User: The target is a bacterial CBS domain-containing protein: MLVKDVMIRDAVTVTRSTNLRELLDIFTKFHTSPLLPVVDNNRVFLGAITLKNVIEPFCSIPSHMMRTVKYASGGGFMINELQYINIPPDSATLFLIDDLYSKKIITVQEDDTISSAEQTMDLNRIGTLPVLKGPVFSGMLTKFDIVIGILKEKGII
The starting design is a 65-residue minibinder: MSEERKERIKENIRQLKKRADESGDPGDAKLANLVGQMAIETLYYTIPGITFEEAKEEIMAILES

Predicted structure:
Amino acid sequence: MLVKDVMIRDAVTVTRSTNLRELLDIFTKFHTSPLLPVVDNNRVFLGAITLKNVIEPFCSIPSHMMRTVKYASGGGFMINELQYINIPPDSATLFLIDDLYSKKIITVQEDDTISSAEQTMDLNRIGTLPVLKGPVFSGMLTKFDIVIGILKEKGII
Amino acid sequence: MSEERKERIKENIRQLKKRADESGDPGDAKLANLVGQMAIETLYYTIPGITFEEAKEEIMAILES
Repeated sequence: MLVKDVMIRDAVTVTRSTNLRELLDIFTKFHTSPLLPVVDNNRVFLGAITLKNVIEPFCSIPSHMMRTVKYASGGGFMINELQYINIPPDSATLFLIDDLYSKKIITVQEDDTISSAEQTMDLNRIGTLPVLKGPVFSGMLTKFDIVIGILKEKGII
Repeated sequence: MSEERKERIKENIRQLKKRADESGDPGDAKLANLVGQMAIETLYYTIPGITFEEAKEEIMAILES
């Protein structure tokens, strides 16, 4: 099984020109901090961004309180915990993610084996990887997708 | 986008449940339950707008069928 056989192909992406308001709107649709691939106009992978990249420059609350908001919401992001974020509402459209995203992101290639991708996740203690085809963003891989791939290789499903 | 992934996840859980029912092996039943819990979390964290209760109901309906 290759990564491309089990990966998420329709993952949400953002660009360097995505503003903070647009980014926060995306995050409110998830109740965790998803890893969002940052791509250019040719879908070349530039890096990734999470809610942590946003809140750490603007927020003084402990990160465990942000986890509590995610778990307590049941299916949405609870806005009342965001009151600790010091981002003026009028300026959210003026901030671009260009200065916020992380460039040092561990990735895999879509033609890698699921076994090698699993080793990469374990060695780096991460549960989600951007998947590339050369320099181009191709999809996302989670630990669950690897588990499914292993079970399929063994003929269990 | 989300509906296709949800149905793929559910189909994988159905196959594990079917295997466990056909074998009668407690190990296969434990595996189906373990992967089912991972599927609940995966739906909850990767499907926009789904609640934990909705994700749980989708998977538990399969495991308890």
Where does it sit?

Model: Its first helix runs past the target's Ile8, Asp145, Ile148 and Ile157. Its second covers the target's Phe144 and, with the following loop, reaches residues 29 to 32. All structures and binding effects here are computed, not measured. Each candidate is compared with the template, the best design so far.

User: Binder Tyr45 rests on target His31 and Thr32. Assess whether valine in its place damages binding.

Model: It doesn't; predicted binding is stable. Valine only grazes target Phe30 and Thr32, so the ring seems dispensable. The template stays.

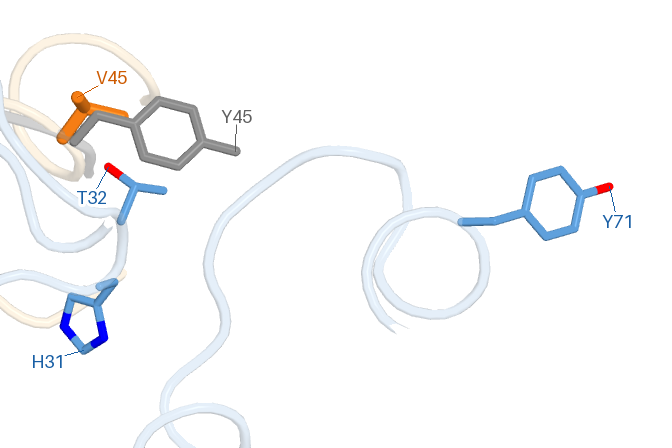
Valine (orange) replaces Tyr45 (gray) near target His31 and Thr32 (blue). The close-ups each come from a single predicted structure, whose polar contacts are dashed; some don't hold up in repeat predictions, and the text doesn't count them.

User: Binder Tyr44 also contacts target His31. Suppose histidine were there. Would this be a poorer binder?

Model: No, it is predicted to be about as good, and the template stands. Contact with His31 fades, as does its hydrogen bond to binder Ile50's backbone, suggesting a forgiving edge.

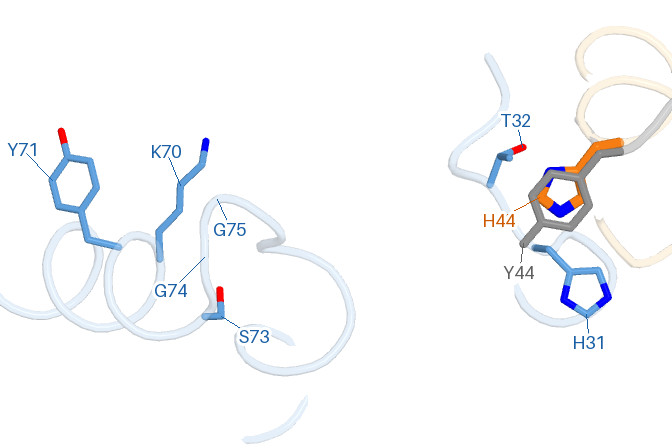
Histidine replacing Tyr44, near target His31 and Thr32.

User: Binder Asn12 touches target Ile148 and Ile157. What is the expected effect of tyrosine in its place?

Model: It is expected to enhance binding, and this becomes the template. Tyrosine keeps both contacts and adds target Lys152, probably covering these greasy side chains better than small, polar asparagine.

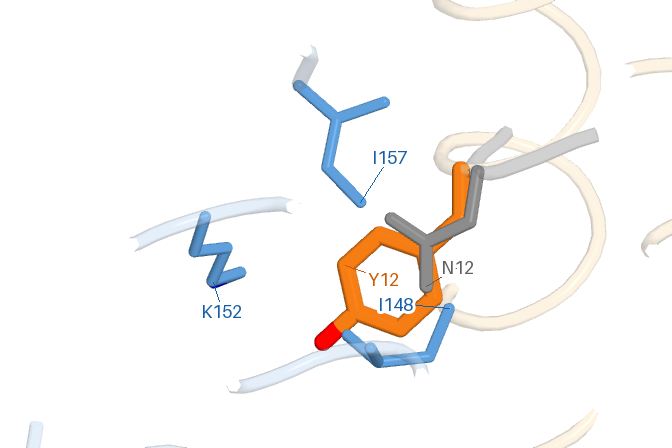
Tyrosine replacing Asn12, with target Ile148, Lys152 and Ile157.

User: Binder Thr42 lies against target Phe144. Does phenylalanine there make the binder stickier?

Model: No, much less sticky in the prediction, so it is dropped. The ring adds target Ile8 and Thr142, but binder Arg5 loses Ile8 and trades its Asp145 salt bridge for one with target Asp10. The bulk probably crowds it out.

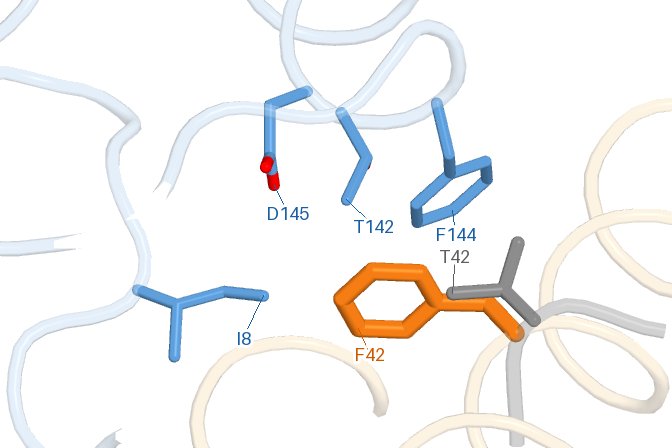
Phenylalanine replacing Thr42, with target Ile8, Thr142 and Phe144.

User: Binder Lys6 and Leu34 make no lasting target contact. How's binding affected by arginine in place of both?

Model: Positively, by prediction, and both join the template. Neither arginine holds onto the target, and binder Tyr45 loses target His31, so the contacts don't explain the gain.

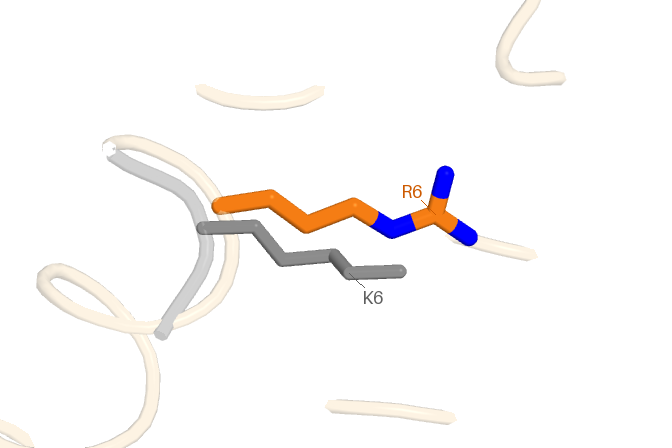
Arginine replacing Lys6, with no target residue close enough to draw.

User: Binder Arg8 brushes target Val6 and Met7, while Tyr12 covers target Ile148, Lys152 and Ile157. Assess whether tyrosine in place of Arg8, with phenylalanine in place of Tyr12, damages binding.

Model: It does; predicted binding suffers badly, and neither is kept. Phe12 retains those contacts, while Tyr8 only skims Ile148 and Lys152. The lost charge or the lost hydroxyl could be responsible.

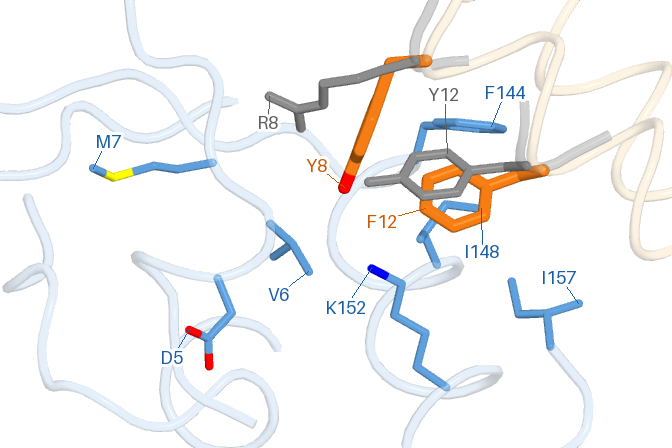
Tyr8 and Phe12 replacing arginine and tyrosine, near target Ile148 and Lys152.

User: Binder Glu4 has no steady partner, and Arg19 leans on target Ile156. Suppose histidine replaced Glu4 and asparagine replaced Arg19. Would this be a poorer binder?

Model: Yes, a far poorer one as modelled, so the template stays. The binder shifts, His4 finds no partner, and Asn19 hydrogen-bonds to Ile156's backbone instead of packing there. Shortening residue 19 may matter, but the mutations aren't separated.

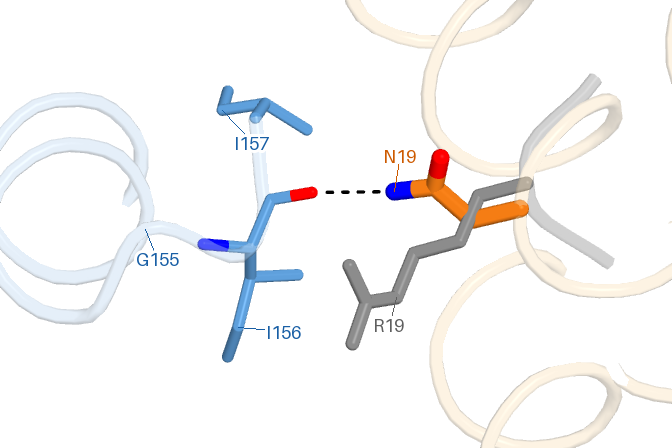
Asparagine replacing Arg19, by target Gly155, Ile156 and Ile157.

User: Binder Arg5 contacts target Ile8 and forms a salt bridge with target Asp145. What is the expected effect of tyrosine in its place?

Model: It is expected to enhance binding greatly, giving a new template. Tyrosine packs against both and hydrogen-bonds to Asp145, while the binder's N-terminal stretch gains contacts with target Met7, Asp10 and Val12. A rigid ring with a polar tip plausibly suits this partly greasy, partly acidic spot.

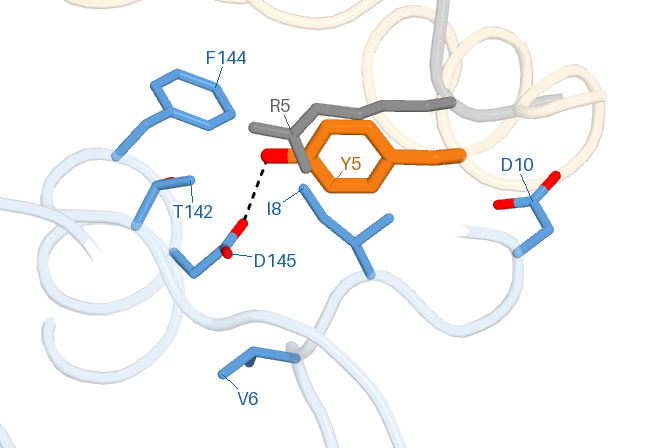
Tyrosine replacing Arg5, with target Ile8 and Asp145.

User: Binder Tyr5 now holds target Ile8 and Asp145, and Tyr12 the Ile148 patch. Does methionine in place of Tyr5, with phenylalanine in place of Tyr12, make it stickier?

Model: No, it is predicted to be far less sticky and is discarded. No reliable binding arrangement emerges. Both hydroxyls and one ring go together, so blame can't be assigned.

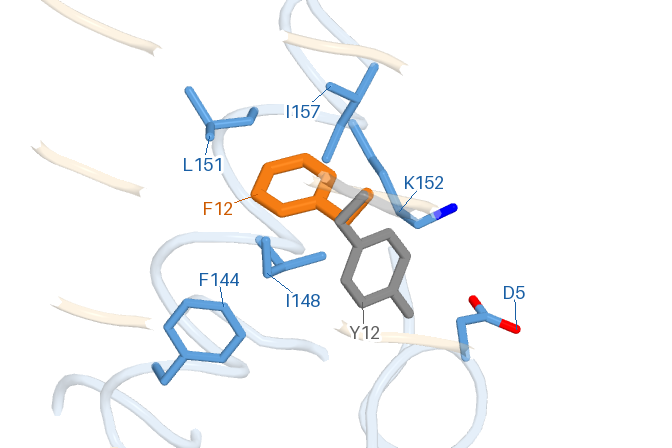
Phenylalanine replacing Tyr12, overlaid on the template's pose near target Ile148 and Lys152.

User: Binder Leu16 touches target Ile157. How's binding affected by phenylalanine there?

Model: It isn't, really, in the prediction, and leucine stays. The ring adds target Ile148, Leu151 and Ile156, but binder Leu31 loses the latter two, perhaps cancelling the gain.

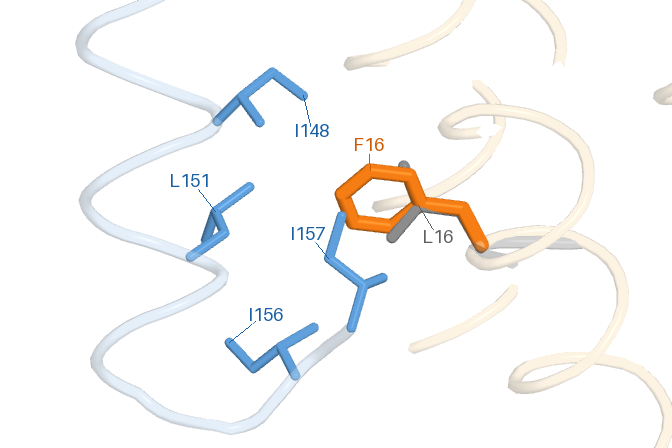
Phenylalanine replacing Leu16, among target Ile148, Leu151, Ile156 and Ile157.

User: Assess whether arginine in place of that same Leu16, beside target Ile157, damages binding.

Model: It does; predicted binding suffers severely, with no dependable placement on the target. A charge is probably costly in this hydrophobic patch. Leucine remains.

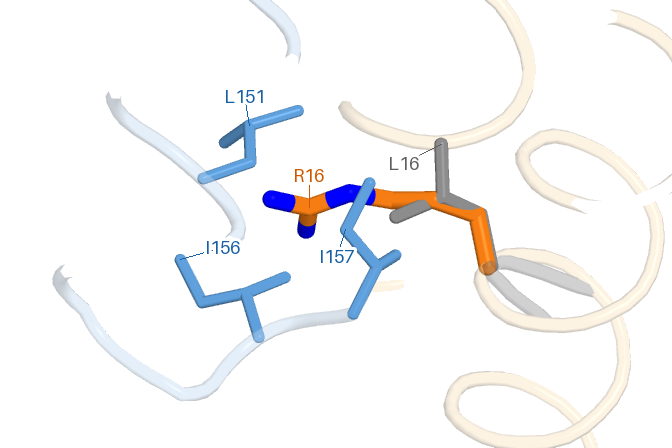
Arginine replacing Leu16, overlaid on the template's pose by target Leu151, Ile156 and Ile157.

User: Suppose histidine replaced binder Tyr5, which meets target Ile8 and Asp145. Would this be a poorer binder?

Model: Yes, a poorer one by prediction, so tyrosine stays. Histidine keeps Ile8 but loses Asp145, probably because it is too short.

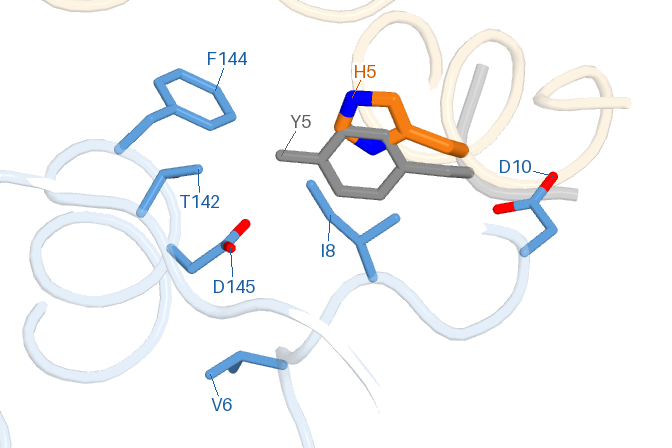
Histidine replacing Tyr5, near target Ile8 and Asp145.

User: Binder Glu4 makes a backbone hydrogen bond with target Asp10, despite their like charges, and Ile9 contacts target Phe144. What is the expected effect of aspartate in place of Glu4 and tyrosine in place of Ile9?

Model: Essentially none is expected, and the template stands. Asp4 hardly reaches Asp10. Tyr9 keeps Phe144 and hydrogen-bonds to target Asp145, while binder Tyr5 loses that bond, which looks like an even exchange.

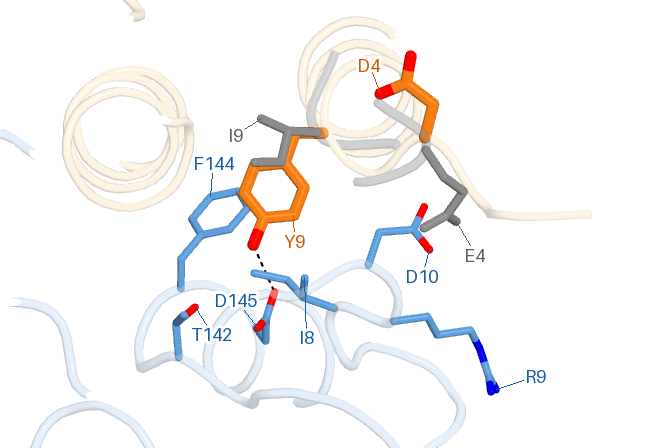
Asp4 and Tyr9 replacing glutamate and isoleucine, near target Asp10, Phe144 and Asp145.

User: Binder Arg19 rests on target Ile156. Does glutamate in its place make the binder stickier?

Model: No, far less sticky as computed, with no trustworthy pose, so arginine stays. A negative charge may be unwelcome among the backbone oxygens at the target chain's end.

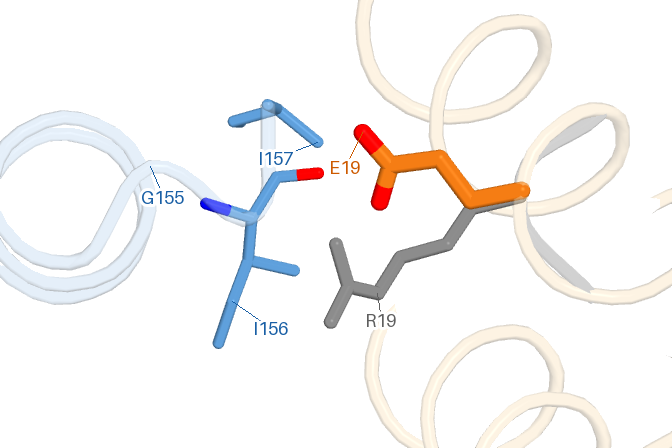
Glutamate replacing Arg19, overlaid on the template's pose by target Gly155, Ile156 and Ile157.

User: Binder Met38 lies on target Phe144 and Val147. How's binding affected by tyrosine there?

Model: Hardly at all, by prediction, so methionine stays. Tyrosine keeps both contacts and hydrogen-bonds to Phe144's backbone, so there seems to be room but little reward.

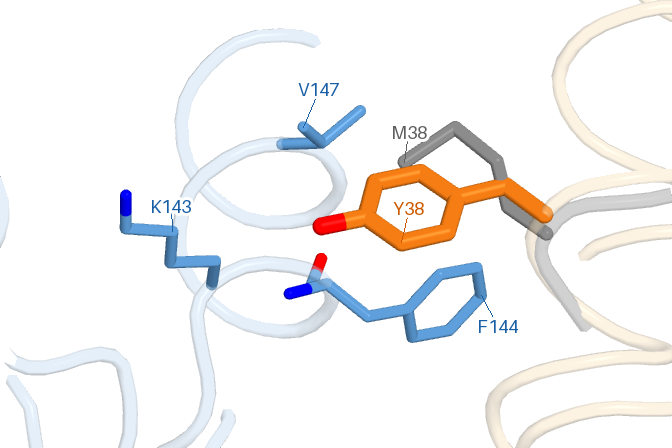
Tyrosine replacing Met38, with target Phe144 and Val147.

User: Binder Tyr5 engages target Ile8 and Asp145, and Ile9 target Phe144. Assess whether leucine in place of Tyr5, with phenylalanine in place of Ile9, damages binding.

Model: It does; predicted binding suffers heavily, no convincing complex forms, and neither is kept. Neither side chain can hydrogen-bond to Asp145, a possible cause, though their effects aren't separated.

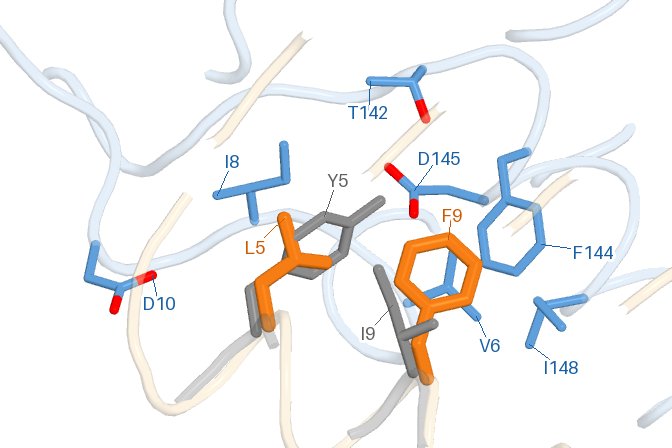
Leu5 and Phe9 replacing tyrosine and isoleucine, overlaid on the template's pose near target Ile8, Phe144 and Asp145.

User: Binder Gln15 touches target Ile157, and Arg19 target Ile156. Suppose glutamate replaced Gln15 and lysine replaced Arg19. Would this be a poorer binder?

Model: No, about as good in the model, and the template holds. Both contacts persist, and lysine hydrogen-bonds to the backbone of target Gly155 and Ile156. Another long, positive side chain apparently serves at 19.

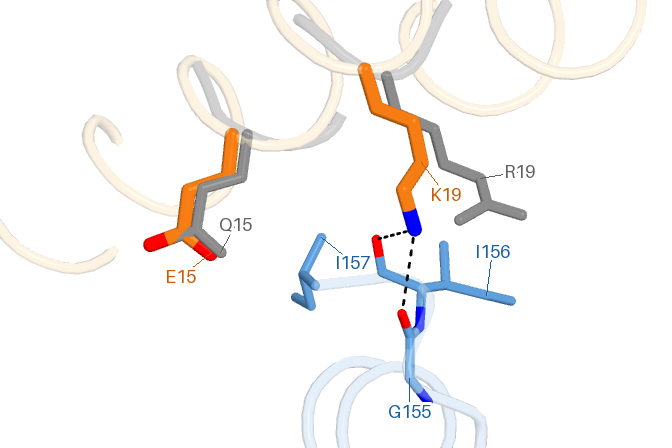
Glu15 and Lys19 replacing glutamine and arginine, by target Gly155, Ile156 and Ile157.

User: Binder Tyr12 spans target Ile148, Lys152 and Ile157. What is the expected effect of alanine in its place?

Model: It is expected to diminish binding sharply, so tyrosine stays. Alanine loses Lys152 and scarcely reaches the isoleucines, likely leaving the patch uncovered.

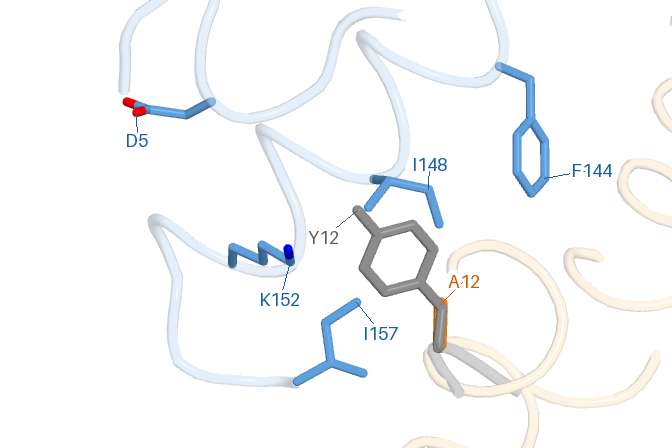
Alanine replacing Tyr12, near target Ile148, Lys152 and Ile157.

User: Binder Val35 and Met38 both touch target Phe144, and Met38 also Val147. Does isoleucine in place of Val35, with alanine in place of Met38, make it stickier?

Model: No, about equally sticky by prediction, and neither is adopted. Both still touch Phe144, which may suffice. Val147 is lost, and Ile35 takes over target Leu151 from binder Leu31.

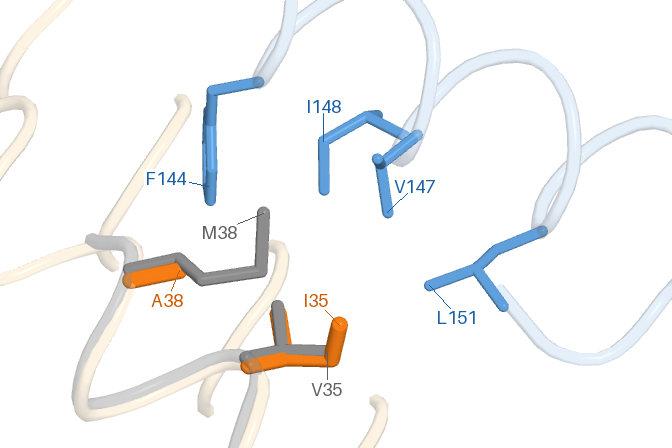
Ile35 and Ala38 replacing valine and methionine, near target Phe144, Val147 and Leu151.

User: Which design is best overall?

Model: The one with tyrosine in place of Arg5 and Asn12, and arginine in place of Lys6 and Leu34. It is predicted to bind far better than the start, with a confidently modelled interface: MSEEYRERIKEYIRQLKKRADESGDPGDAKLANRVGQMAIETLYYTIPGITFEEAKEEIMAILES

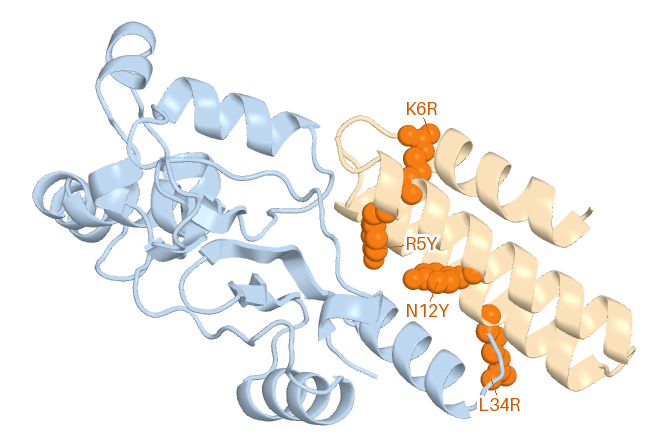
The final complex, with the target pale blue, the binder pale orange and mutated side chains as orange spheres.

User: What does this target want from a binder?

Model: The predictions favor tyrosine at binder position 5, against target Ile8 and Asp145, and at 12, across target Ile148, Lys152 and Ile157. Near the target chain's end, they favor a hydrophobic residue at 16 and a long, positive one at 19. Binder positions 9, 35, 38, 39 and 42 surround target Phe144, and the first three accept some variation, as do 44 and 45 by target His31. Arginines at 6 and 34 help as a pair, for unclear reasons. The predictions argue against histidine at 5, a small residue at 12, arginine at 16, glutamate at 19 and a bulky ring at 42.